# Side-chain replacements in a nanobody against DinB

The nanobody covers a largely helical surface of the bacterial damage-inducible protein DinB, together with neighbouring loops and the C-terminal tail. This surface mixes nonpolar side chains with acidic groups, amides and accessible backbone.

Target sequence: MFFKDLFKHMYWADAAAWRAIFATPQTEDDARLRELLYHIHLTQNAFLSIWRRQQGDFPEPTDFENLVAISKWGYEYHQEVTRYLNKIGKSSLDNIIDIPWAKRFIEEKLGKTSESATLAETILQVSLHSTHHRGQVMARLRELGDEPPLTDFIAWVWLGKPGADWPNA

Starting nanobody (VHH, 118 residues): EVQLVESGGGLVQPGGSLRLSCTASGMTFSFYDIGWYRQAPGNQRELAATIDLFGDTNYADSVKGRFTISRDKNTVYLQMNSLKPEDTAVYYCHLYYRFSRDEEGDYWGQGTQVTVSS

A model of the two together, with the target as the first chain:
Amino acid sequence: MFFKDLFKHMYWADAAAWRAIFATPQTEDDARLRELLYHIHLTQNAFLSIWRRQQGDFPEPTDFENLVAISKWGYEYHQEVTRYLNKIGKSSLDNIIDIPWAKRFIEEKLGKTSESATLAETILQVSLHSTHHRGQVMARLRELGDEPPLTDFIAWVWLGKPGADWPNA
Amino acid sequence: EVQLVESGGGLVQPGGSLRLSCTASGMTFSFYDIGWYRQAPGNQRELAATIDLFGDTNYADSVKGRFTISRDKNTVYLQMNSLKPEDTAVYYCHLYYRFSRDEEGDYWGQGTQVTVSS
């Protein structure tokens, strides 16, 4: 399934971002990066919990001692989501996924009733959402004086779709 | 510039315990691999224990089961139990920045003396 390639790229790109963060000492106490990286991995884990029909009980931002702890959380996510995606079949991609907070968000922000989303659409949302906020991470790295890594999907394809090189693996 | 300060050394009887501490001025340890090395008179400096930035530990065979390395954001510790005369050495704190783009990631303390004698 091509969604597996999207998540293999996301794993590789997240790993590259974390490696650049650890290679840039100024990031250690940067509040903006901490917020962005927490948010990326929170959203990733929240959707996985919904897909697995599990109770979502997620760490608060203050539960993480440092960026290293958040990176471990992101690594663990990628192990778990890879296992999940390897087990789903094509027929499940059309399943409707109920996201209760989405209905409230749409009603409050736009005054409209939210439509339903499929598993496939929520899988795509995680990839797009992660890419969006990873772009903000890359911009902050540049502000802190680092040249951010090239993590475009097409660059990953041109490199031969390499495996992720996560700093703690 | 970064300076590492070791403390907690001293004279102890065989079978006793000491707890070494290491702190760094002007930095935190979050992104570093940390080790305790020791050097007895006339010997080369040797590894005693390491703890990496993810919390994974390794010990020299000669101290395994007796020494415990641990860390927090600002300090690394070496708990030394069941001390033997052969543990007598100067103990050095070592920080290693595995993500260094150049030679800037390797710091050594000045050392603290541990003497195990009756």

Numbering is sequential along each chain and follows no antibody scheme. All structures and outcomes here come from computed models of the complex, not from measurement.

At the start, the binder's CDR1 residues T28, S30 and F31 gather around target E28, while F54 in CDR2 lies against target F22, V68, P167 and N168. In CDR3, Y97 and F99 meet target F22 and A23, and R101 reaches target D146. Framework K73 forms a salt bridge with target D29. Each variant is built on, and compared with, the best design so far, called the current lead.

## R101Y

With R101Y in CDR3, the variant is predicted to bind worse than the starting design. The arginine forms a salt bridge with target D146, which neutral tyrosine cannot do. Losing that charge pair is a plausible cause, although the variant's pose is too uncertain to show what the ring does instead.

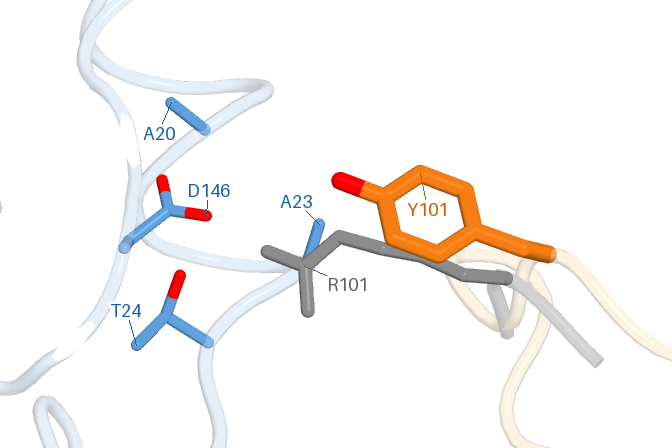
R101Y laid onto the earlier pose near target A23, T24 and D146, with the old side chain gray, the new one orange and target residues blue. Each close-up shows one of several predicted models, with close polar atoms joined by dashes; the description keeps to bonds found in a majority of the models.

## S30G

The CDR1 replacement S30G scores below the starting design. Serine hydrogen-bonds to target E28 and rests against E28 and N66. The glycine variant cannot be placed reliably, but removing the hydroxyl and loosening the loop could both contribute.

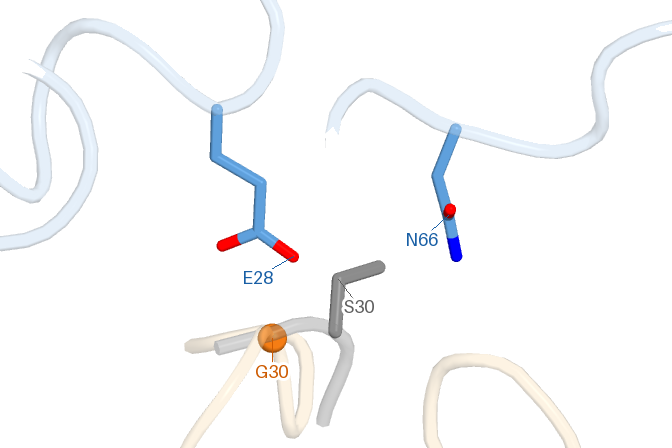
S30G superimposed on the earlier pose, beside target E28 and N66.

## F31M

F31M is predicted to weaken binding, so the starting design remains the current lead. The binder's phenylalanine sits among target I21, F22, E28, L67 and V68, a mostly nonpolar patch. Methionine is also nonpolar, but its flexible chain may fill this space less well than a flat ring. No dependable pose is available to check that idea.

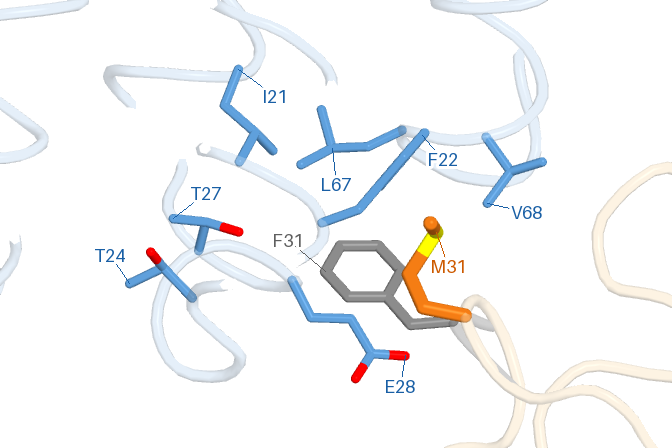
F31M overlaid on the earlier pose, among target I21, F22, E28, L67 and V68.

## T28S and F54W

Made together, T28S in CDR1 and F54W in CDR2 improve the modelled interface, and both are carried forward. Binder S28 keeps the hydrogen bond that threonine makes to target E28. Where F54 touches target F22, V68, P167 and N168, the larger W54 spans helical K72 and Y75 and tail residues N168 and A169. Elsewhere, binder R98 gains a hydrogen bond to target N168, and binder S30 loses its backbone hydrogen bond to target E28. The reach of the indole is an appealing explanation, but this variant cannot separate the two replacements.

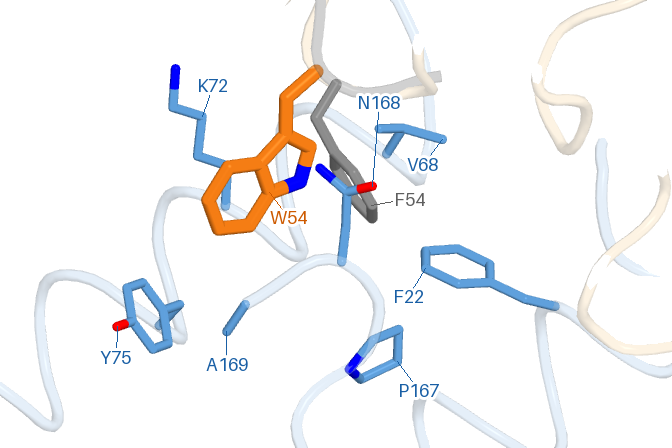
F54W with target F22, V68, K72, Y75, P167, N168 and A169.

## F31Y

Adding F31Y gives what is expected to be a much stronger binder, which becomes the current lead. The ring still lies against target F22, E28 and V68, and trades L67 for P25. Tyrosine also hydrogen-bonds to target T27 and the backbone of E28. The gain probably comes from anchoring a hydroxyl at the polar rim of the patch while keeping the aromatic packing. Meanwhile, binder R98 settles against target N168, and binder S30 loses its packing with target E28.

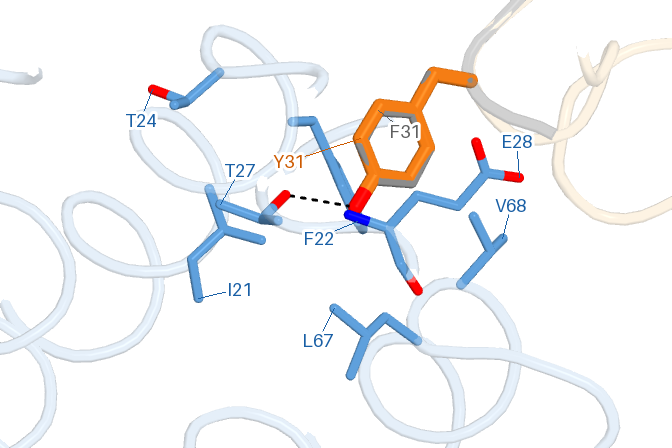
F31Y surrounded by target F22, T27, E28, L67 and V68.

## S30T

S30T is predicted to strengthen binding and joins T28S, F31Y and F54W in the current lead. Serine hydrogen-bonds to target E28 and N66. Threonine keeps the bond to E28, gives up the one to N66, and fits closely against both residues. The packing allowed by its extra methyl group seems to be worth more than the lost bond.

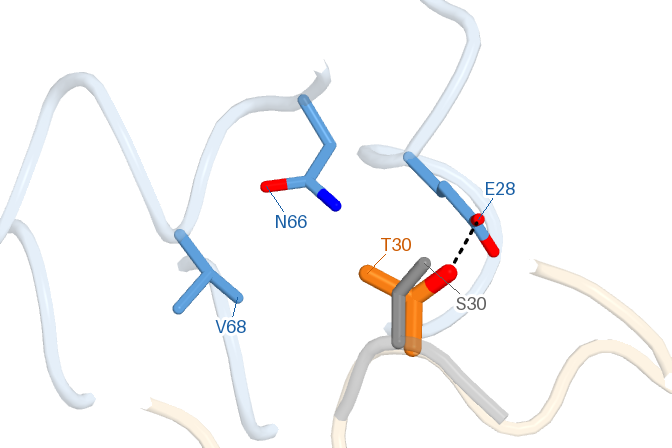
S30T next to target E28, N66 and V68.

## Y97R

The modelled interface deteriorates sharply with Y97R in CDR3. Tyrosine hydrogen-bonds to the backbone of target F22 and A23 and leans on A23, whereas arginine only contacts target P25. CDR2 also loses contacts with the target's tail: the hydrogen bond from binder D52 to N168, and the packing of binder L53 on N168 and W54 on A169. This suggests that Y97 helps to position the whole nanobody.

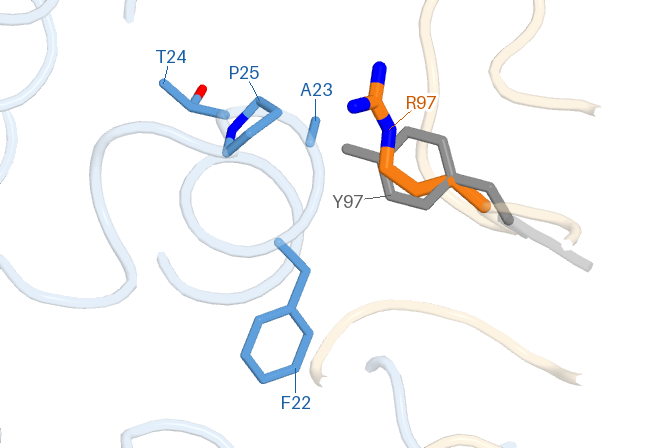
Y97R alongside target F22, A23, T24 and P25.

## W54H

The W54H variant scores far below the current lead. Histidine touches target V68 and N168 but gives up tryptophan's contacts with K72, Y75 and A169, and binder F99 no longer meets target R19. The smaller, more polar ring appears unable to cover the same stretch between helix and tail.

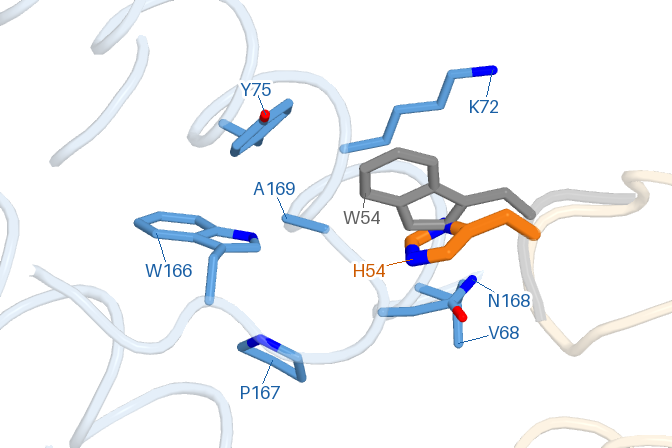
W54H near target V68, K72, Y75, N168 and A169.

## S28N

Predicted binding is much worse with S28N. Asparagine lies against target E28 without the hydrogen bond that serine makes, and a new salt bridge from binder K73 to target E28 does not compensate. Both serine and threonine form the hydrogen bond, so a short hydroxyl side chain likely suits the geometry better than an amide.

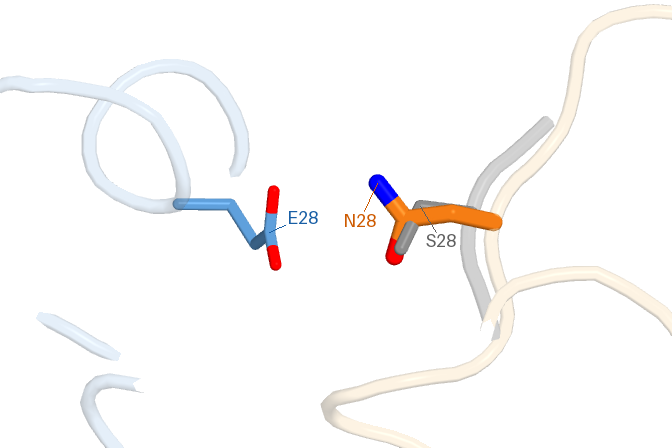
Binder S28N beside target E28.

## Y31F and W54F

Restoring both phenylalanines, through Y31F and W54F, is predicted to weaken binding. Binder F31 keeps tyrosine's packing but lacks its hydrogen bonds to target T27 and the E28 backbone. Binder F54 contacts target V68, P167 and N168, leaving K72, Y75 and A169. Target N168 also loses its hydrogen bonds with binder D52 and R98 and its packing with binder L53. The result agrees with the earlier gain from F31Y alone, but each replacement's share of this loss is unknown.

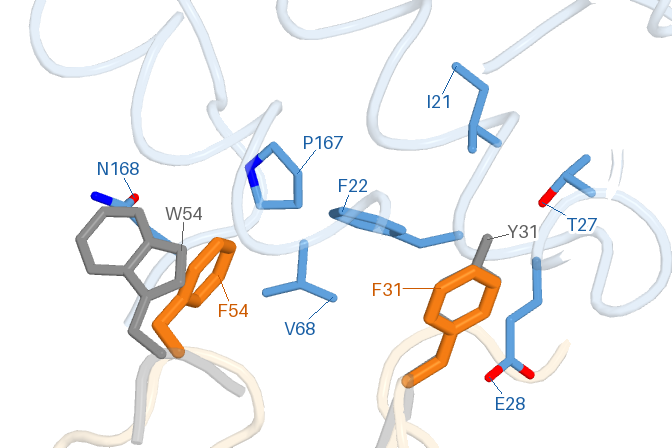
Y31F and W54F with target F22, T27, E28, V68, P167 and N168.

## Y31W

The nanobody carrying Y31W is expected to be a far weaker binder than the current lead. Its model does not settle on a trustworthy pose. Tryptophan lacks the hydroxyl that links tyrosine to target T27 and the E28 backbone, and it may be too bulky for the space beside target F22, P25 and V68.

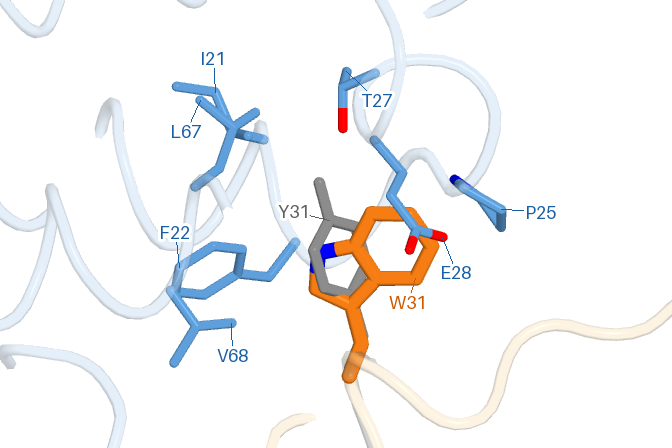
Y31W laid onto the earlier pose, among target F22, P25, T27, E28 and V68.

## T30Q

T30Q scores far below the current lead. Glutamine retains threonine's hydrogen bond to target E28 and its packing with E28 and N66, and even adds a hydrogen bond to N66. The contacts therefore do not explain the result. One possibility is the cost of holding a long, flexible side chain where a compact one fits.

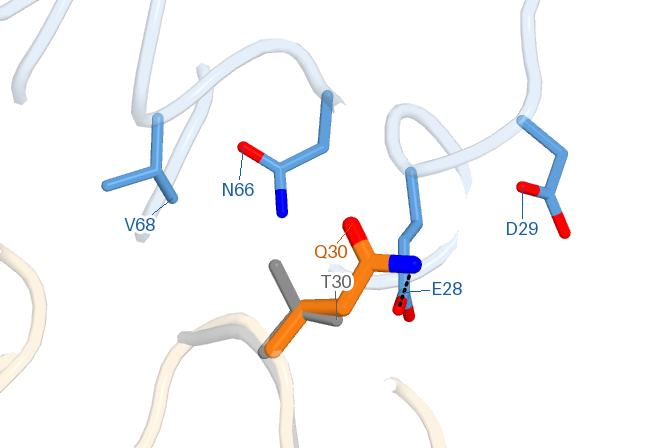
T30Q near target E28, D29, N66 and V68.

## Y31H

Y31H is predicted to weaken binding greatly. The pose is uncertain, so no new contacts can be assigned. Histidine can form hydrogen bonds, but it is probably too short and polar both to cover target F22 and V68 and to reach T27 as tyrosine does.

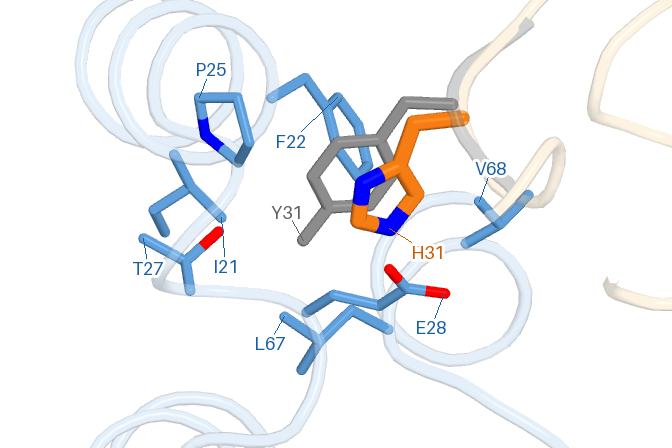
Y31H with target F22, P25, T27, E28 and V68.

## F99Q

With F99Q in CDR3, the variant is predicted to bind much worse. Phenylalanine nestles between target R19, F22 and A23 on the helix and P167 on the tail. Glutamine offers no comparable nonpolar face, which may account for the loss, though the variant has no reliable placement on the target.

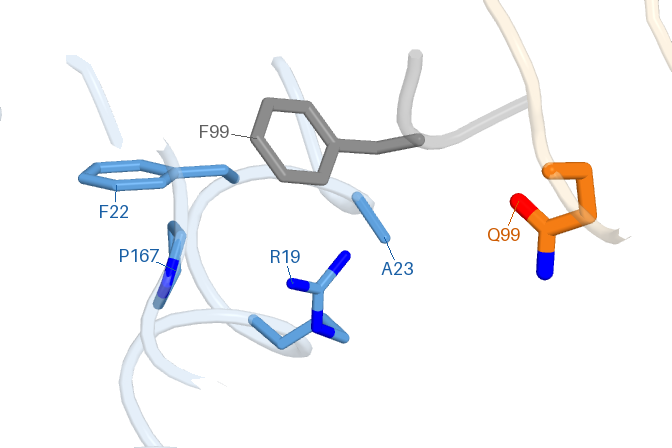
F99Q superimposed on the earlier pose, with target R19, F22, A23 and P167.

## R98Q

R98Q leaves predicted binding about the same, and the current lead keeps R98. This CDR3 arginine hydrogen-bonds to target N168 and rests against it, while glutamine only grazes target R19 and N168. The arginine's contacts apparently add little, perhaps because other binder residues also hold the tail.

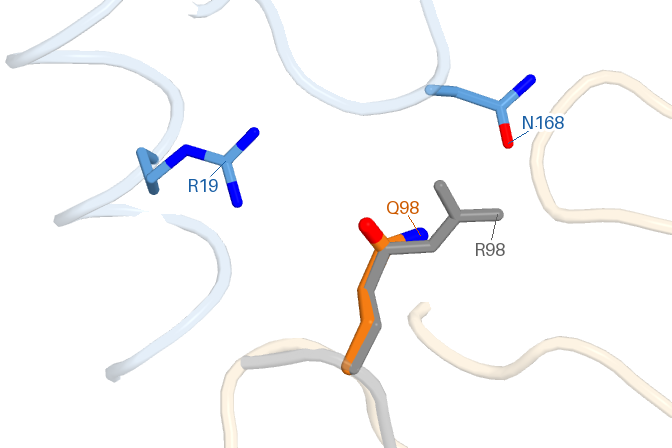
R98Q beside target R19 and N168.

## The design with T28S, S30T, F31Y and F54W

The best design overall carries T28S, S30T, F31Y and F54W. It scores far above the starting nanobody, and its interface is predicted with confidence.

Final sequence: EVQLVESGGGLVQPGGSLRLSCTASGMSFTYYDIGWYRQAPGNQRELAATIDLWGDTNYADSVKGRFTISRDKNTVYLQMNSLKPEDTAVYYCHLYYRFSRDEEGDYWGQGTQVTVSS

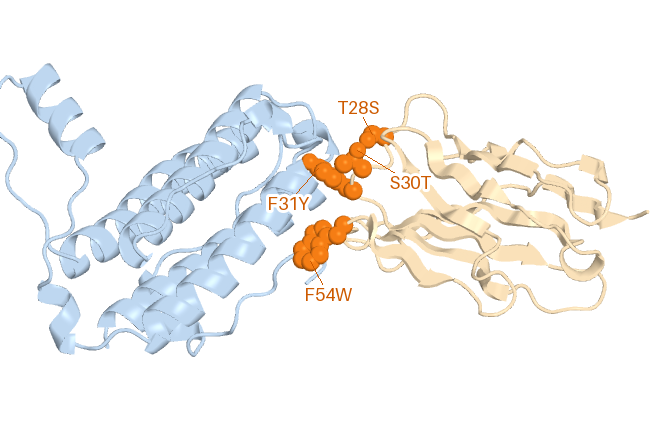
The whole final complex, with DinB pale blue, the nanobody pale orange and the side chains changed by T28S, S30T, F31Y and F54W as orange spheres.

## What DinB wants from a binder

The predictions favor an interface carried by aromatic side chains, each matched to its site. Binder position 31 does best with tyrosine, which covers the patch around target F22 and V68 while bonding to T27 and the E28 backbone. Tryptophan suits binder position 54, where it spans target K72, Y75 and the tail. In CDR3, Y97 supplies hydrogen bonds to the backbone of target F22 and A23, and F99 gives a nonpolar face to that helix and target P167.

Around target E28, the models prefer short hydroxyl side chains, with serine at binder position 28 and threonine at 30 in the best design, although serine is never compared with threonine at 28 on its own. They also favor keeping binder R101 opposite acidic target D146, whereas binder position 98 tolerates glutamine.

The same predictions argue against amides at binder positions 28, 30 and 99, glycine at 30, methionine, histidine or tryptophan at 31, histidine at 54, arginine at 97 and tyrosine at 101. On this modelled surface, the size and shape of a side chain appear to matter as much as its ability to add a hydrogen bond.